# Designing a minibinder for a DUF6916 protein

The target is the DUF6916 domain-containing protein from Roseibium alexandrii.

Target sequence: MTGSDTGPSGQAQEDLDLGAVSAADFQDHITAEFQIVSQHTTHPIELVSAEEKPEYHAGPGIQRTPFVLLFKVSGDFREIAGDGSEAIHKEGFGRLNRLHVTRVVPPTPASEGVFLEVCFT

Starting binder sequence: LRVTVKAEGFETVTKDATVDPDDPGLTVNVHLTPDDPDAPIPDGLRLKTTIENEKRGLVFTFEQWPMVDRDGDARLRYNLPPDVLPNQ

The two are predicted to dock like this:
Amino acid sequence: MTGSDTGPSGQAQEDLDLGAVSAADFQDHITAEFQIVSQHTTHPIELVSAEEKPEYHAGPGIQRTPFVLLFKVSGDFREIAGDGSEAIHKEGFGRLNRLHVTRVVPPTPASEGVFLEVCFT
Amino acid sequence: LRVTVKAEGFETVTKDATVDPDDPGLTVNVHLTPDDPDAPIPDGLRLKTTIENEKRGLVFTFEQWPMVDRDGDARLRYNLPPDVLPNQ
Repeated sequence: MTGSDTGPSGQAQEDLDLGAVSAADFQDHITAEFQIVSQHTTHPIELVSAEEKPEYHAGPGIQRTPFVLLFKVSGDFREIAGDGSEAIHKEGFGRLNRLHVTRVVPPTPASEGVFLEVCFT
Repeated sequence: LRVTVKAEGFETVTKDATVDPDDPGLTVNVHLTPDDPDAPIPDGLRLKTTIENEKRGLVFTFEQWPMVDRDGDARLRYNLPPDVLPNQ
């Protein structure tokens, strides 16, 4: 037995509701490492920012302020499916399933690497 | 949903999109045509995207810098909560 690990990342984590999460849920986790899971690959990612965008939403009955997460991929990037089957998770935080994720350019000219943006409305 | 994508120096794209109720997210594949056909297509482009749900009276406007491929195609993705979905 090689330690207490019983499998890859299959241990139970609380599945979070995409409609209920907010920027505040991520604020304490900026710089922390998350994992992004695609049907094909798993990559470590670092949460770079979680910014509310109240100007992104106009209309009646809004429950949540729109917000945007920016992640930087740690290490070698492999392909993600990008078809809304991605999940992100972190120990002690939970798991968000069926995310739609966009690859974006680095946020500054001095930044390098692969950046992933997750937009919530 | 009505989607309008604008980029400085490119033609405005307007398209209708449908959201799968089993997958409450939106993927918009957009082809960007430069106003100047001789202009090079950059690796990434600032896009302003407006998503309208007229039946719910909701409007979302996003500013993103997606990667753009050499053919001028970009994919934009959004996670939509149930309150914004077209369920009519």

All structures and binding effects here are computed estimates that still need experimental testing.

## Step 1: G44V/F60L

What happens when a binder loop glycine becomes valine and a strand 5 phenylalanine becomes leucine?

Result: Computed binding is essentially unchanged, so the starting design remains the baseline. Leucine rests against target H57 and T121 as the ring did, while position 44 still only grazes target V105.

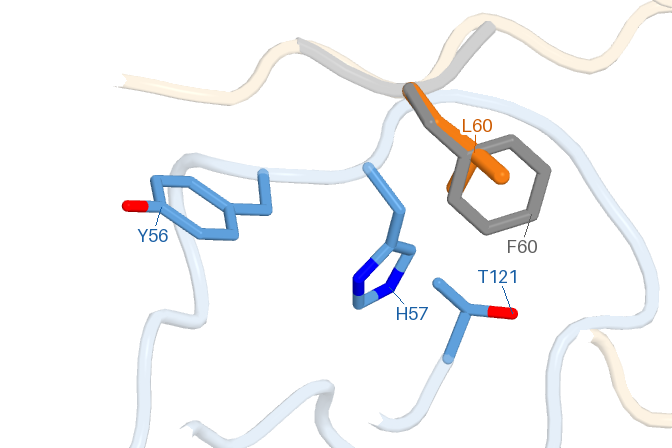
F60L near target Y56, H57 and T121, with the old side chain gray, the new one orange and target residues blue. Dashes in these pictures mark polar contacts in a single prediction; only those that persist from model to model count as bonds in the text.

## Step 2: L58N/P66V

Does it matter if strand 5 gains a polar asparagine and the following loop loses a proline?

Result: The predicted effect is neutral, and neither mutation is kept. N58 gives up leucine's packing against target G59 and P60, suggesting that contact is dispensable here. Position 66 remains peripheral.

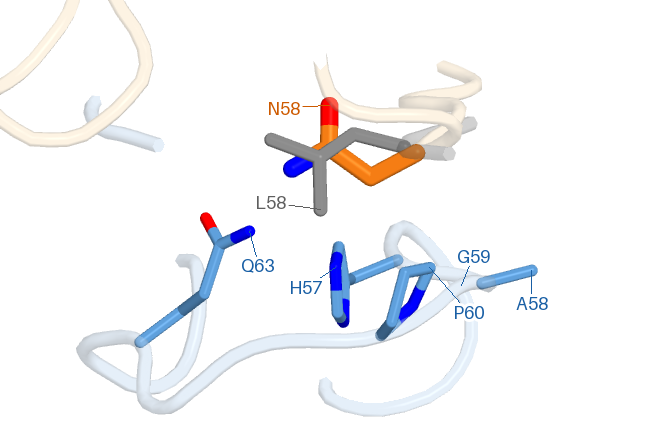
L58N beside target H57 through P60, and Q63.

## Step 3: E63R/Y78E

How does the binder respond to a charge reversal in strand 5 and a new acid in strand 6?

Result: The variant is far inferior by the score and is dropped. It has no reliable docked structure. Originally, E63's backbone hydrogen-bonds to target Y56, and Y78 lies against target C119. Replacing that ring with a charge may be costly, but either mutation could be responsible.

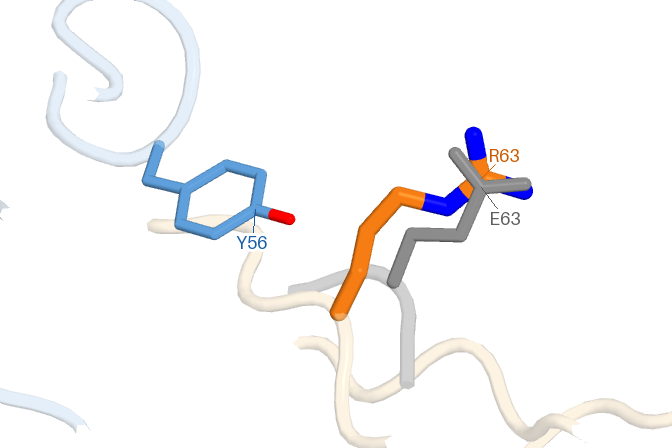
E63R overlaid on the baseline's pose, near target Y56.

## Step 4: R56A/W65Q

What follows from trimming a loop arginine and exchanging a loop tryptophan for glutamine?

Result: The modelled interaction gets stronger, making this the new baseline. Q65 retains the backbone hydrogen bond and packing with target V105, so a large ring seems unnecessary. A56 loses a glancing contact with target P60, and binder R75 gains a hydrogen bond to target G82's backbone. This step cannot separate the two mutations.

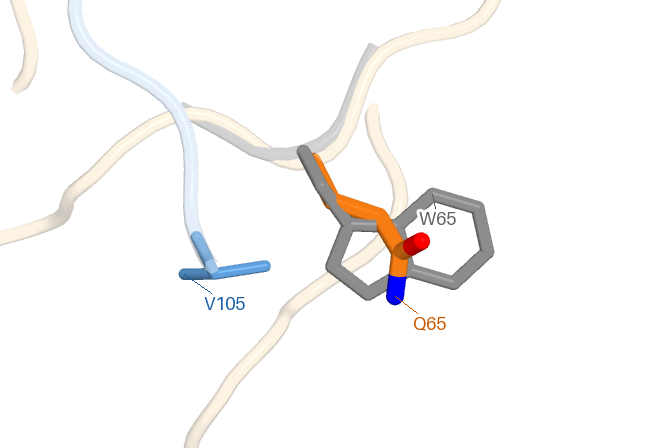
W65Q next to target V105.

## Step 5: P81A

Is alanine an improvement on proline in the loop after strand 6?

Result: The binder is predicted to bind more tightly, and A81 is carried forward. Proline's packing on target L18 and G19 gives way to a backbone hydrogen bond with target T121, while binder N79 loses one to that residue. Binder P82 now meets target G19, and binder D83 bonds to target Q63's backbone. Removing proline frees a backbone NH and may let the loop settle better.

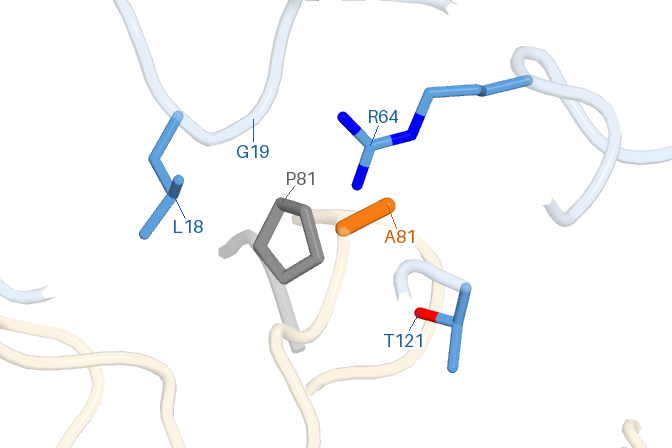
P81A among target L18, G19, R64 and T121.

## Step 6: A56R

What if arginine returns to loop position 56?

Result: Computed binding holds steady, and the baseline keeps alanine. Either residue merely brushes target P60. This suggests that W65Q supplied the gain in step 4.

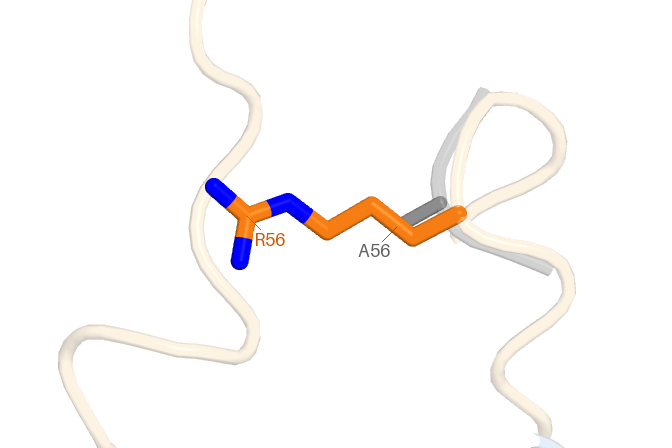
A56R, with no target residue close enough to draw.

## Step 7: M67E/A81N

How do two polar replacements in the binder's loops fare?

Result: The variant is level by the score and is not adopted. E67 keeps the backbone bond to target R103 and adds a salt bridge with it, but loses methionine's packing on target V105. N81 preserves the backbone bond to target T121. Binder L58 and F60 lose contact with target I62, and binder F62 with target V68, so gains and losses may cancel.

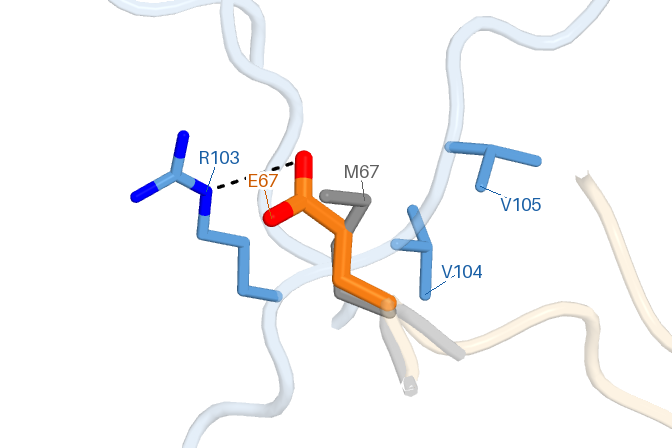
M67E alongside target R103, V104 and V105.

## Step 8: R75P/L76G

What do consecutive proline and glycine residues do in strand 6?

Result: The predicted effect is strongly negative, and the baseline stands. No dependable complex emerges. Previously, R75 hydrogen-bonds to the backbone of target A81, and L76 skims target T102. Proline lacks a backbone NH and glycine is very flexible, so the pair plausibly disrupts the strand.

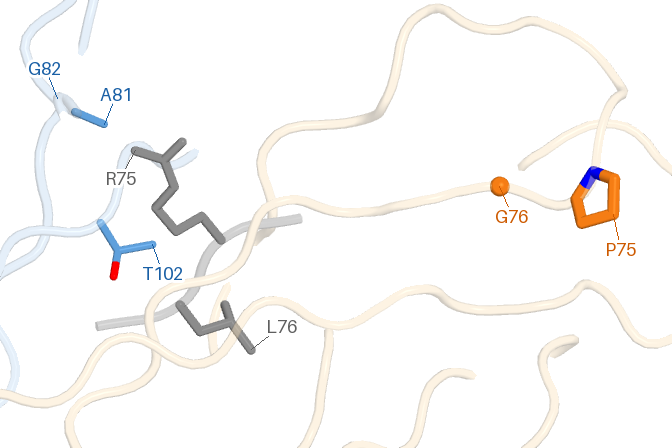
R75P/L76G superimposed on the baseline's pose, near target A81, G82 and T102.

## Step 9: T61V/P86K

What comes of valine in strand 5 together with lysine near the binder's C-terminus?

Result: Computed binding goes up sharply, and both mutations join the baseline. The contacts do not explain why: position 61 keeps its backbone bond with target Y56, and position 86 has no persistent target contact before or after. Valine favors strands and might steady this one, but its contribution is not isolated.

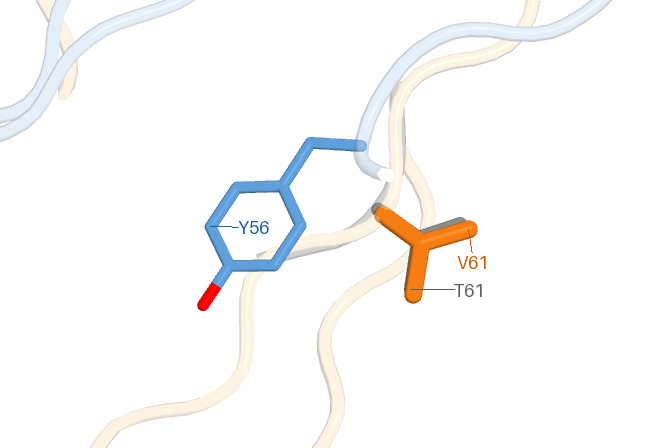
T61V beside target Y56.

## Step 10: L58F/P66Q

How does the binder take to an aromatic ring in strand 5 and glutamine in the next loop?

Result: The modelled interaction gets much weaker, so both are discarded. F58 contacts target G59 and I62, whereas leucine contacts P60 and I62. Position 66 stays peripheral, but its neighbors Q65 and M67 lose their backbone bonds to target V105 and R103. Since step 2 tolerates asparagine and valine at these positions, these particular larger replacements may shift the loop out of alignment.

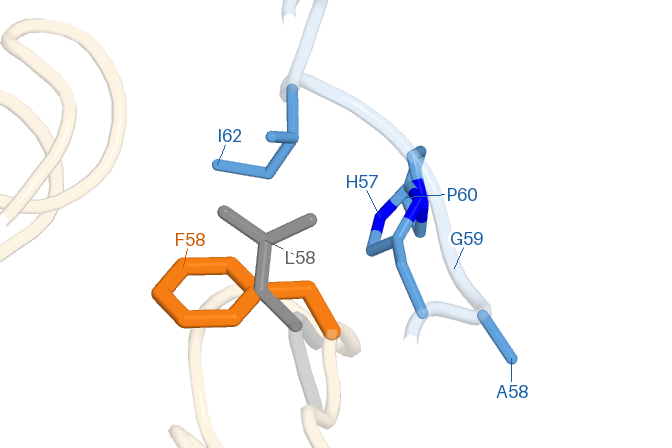
L58F with target H57 through P60, and I62.

## Step 11: E63V/M67W

Do hydrophobic replacements in strand 5 and the adjoining loop make a difference?

Result: Predicted binding hardly moves, and the baseline is retained. V63 keeps the backbone bond to target Y56, which needs no acidic side chain. W67 still bonds to and rests on target R103, but loses methionine's packing with target V104 and V105.

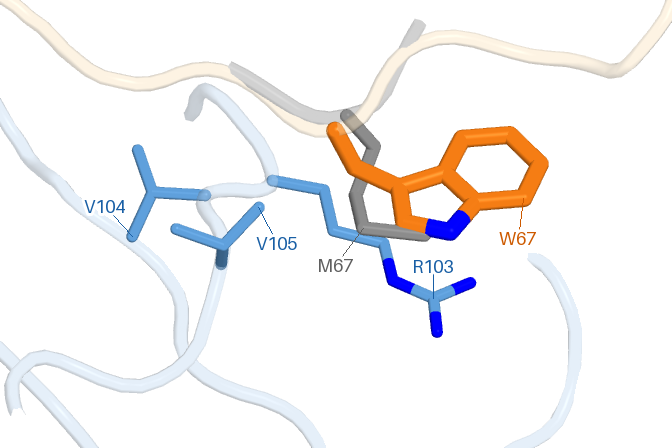
M67W near target R103, V104 and V105.

## Step 12: N87D

What does a negative charge in the binder's tail do?

Result: The two designs are comparable by the score, so asparagine stays. Neither residue makes lasting contact with the target. A new hydrogen bond from binder R77 to target H100 brings no evident benefit.

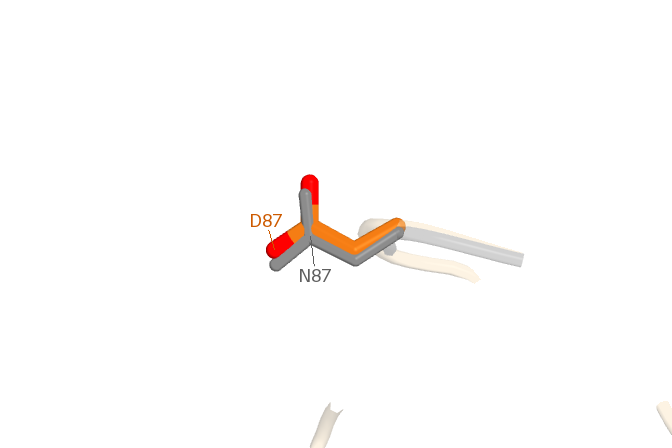
N87D, with no target residue within drawing range.

## Step 13: N79S/D83H

What happens with a shorter polar residue in strand 6 and histidine in the following loop?

Result: This variant is predicted to bind far more weakly and is set aside. S79 keeps the backbone pairing with target C119 and T121 and a bond to H100's backbone. However, it loses asparagine's side-chain bond to C119's backbone and its packing on H100. H83 touches target Q63 without aspartate's hydrogen bond. Serine's shorter reach or the lost aspartate could each contribute.

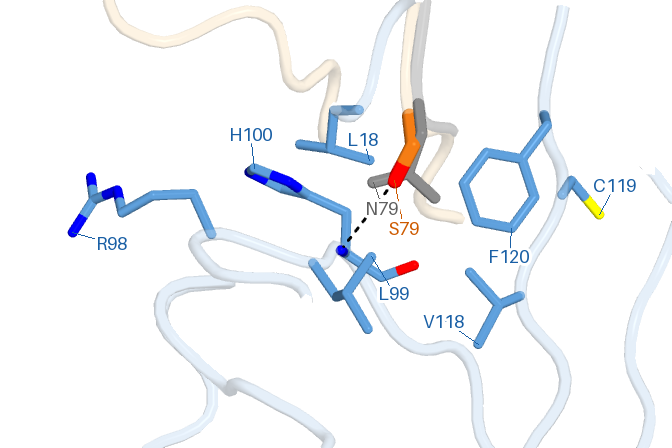
N79S amid target L18, R98 through H100, and V118 through F120.

## Step 14: R75W/A81Y

What is the effect of large aromatics in strand 6 and the loop beyond it?

Result: Computed binding goes down steeply, and the baseline is unchanged. The model cannot place this binder with confidence. In the baseline, R75 lightly touches target A81, G82 and T102, while binder A81 bonds to target T121. Position 81 accepts alanine and asparagine, so tyrosine may be too bulky, though tryptophan could also be the cause.

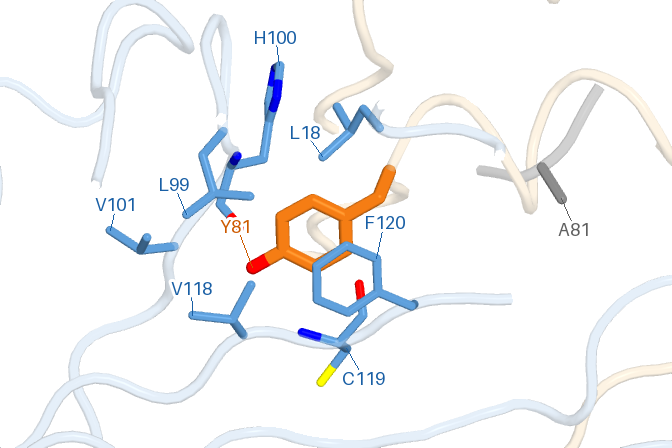
A81Y laid onto the baseline's pose, near target L18, L99 through V101, and V118 through F120.

## Step 15: F60L/F62L

Can leucines stand in for both phenylalanines of strand 5?

Result: The predicted effect is negative, so the rings stay. L60 loses target I62 and P66, and L62 loses target V68 and C119. The smaller side chains probably cover this nonpolar surface less fully. Step 1's tolerance of F60L points toward position 62, although F60 has a wider reach in the current baseline.

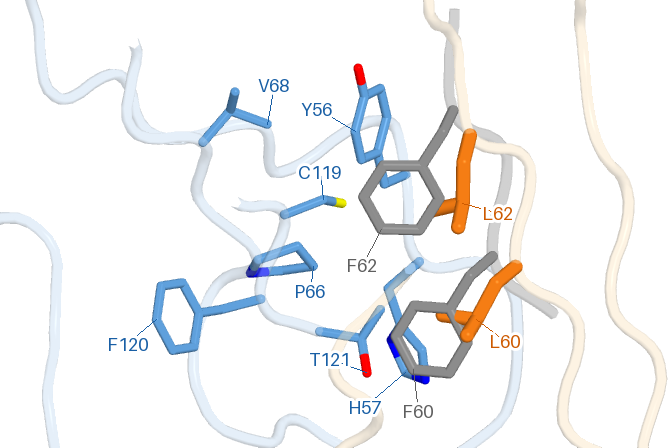
F60L/F62L against target Y56, H57, P66, V68 and C119 through T121.

## Step 16: A17K/A56R

What do positive charges in strand 2 and at loop position 56 bring?

Result: The modelled interaction gets stronger, and both mutations are kept. Contacts offer no explanation: position 17 has no stable target contact, and position 56 still only grazes target P60. A56R alone is neutral in step 6, which hints at K17, but the baseline has since changed.

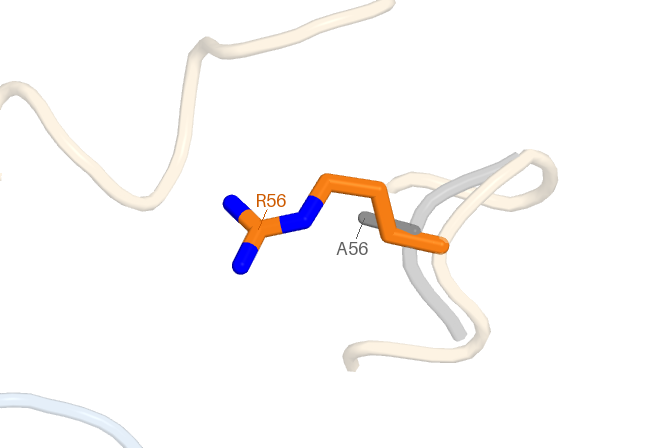
A56R, with no target residue near enough to show.

## What this target wants from a binder

The best design comes from step 16 and carries A17K/T61V/W65Q/P81A/P86K relative to the start. It is far superior by the score, with a confidently predicted interface.

Final binder sequence: LRVTVKAEGFETVTKDKTVDPDDPGLTVNVHLTPDDPDAPIPDGLRLKTTIENEKRGLVFVFEQQPMVDRDGDARLRYNLAPDVLKNQ

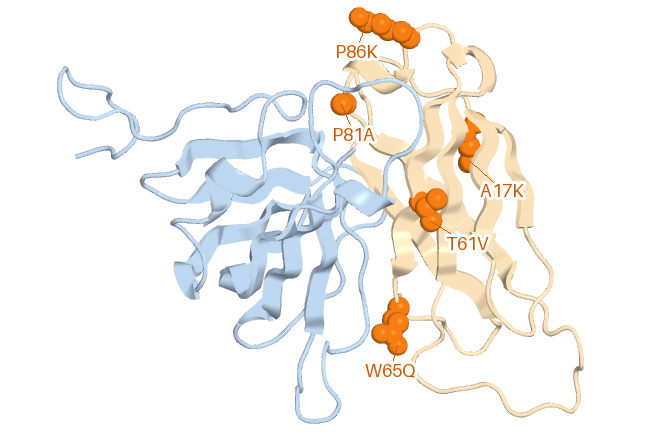
The final complex, with the target pale blue, the binder pale orange and side chains that differ from the start as orange spheres.

The predictions favor a binder anchored by backbone pairing. Binder V59 and V61 pair with target A58 and Y56, Q65 and M67 with target V105 and R103, and N79 with target C119 and T121.

Around that framework, they favor aromatic rings at binder positions 60 and 62 to cover target I62, P66, V68 and C119, and tyrosine at 78, also against C119. Asparagine at 79 reaches the target backbone, glutamine suffices at 65, and a small non-proline residue suits 81. Binder D23 and R77, both unmutated, form salt bridges with target R98 and E86. Positions 63 and 67 tolerate some variety, while the value of the lysines at 17 and 86 remains unexplained.

The models argue against strand breakers at 75 and 76, added bulk at 58/66 or 75/81, and shrinking both phenylalanines, as well as E63R/Y78E and N79S/D83H. Each warning comes from a pair of mutations, so individual blame remains uncertain.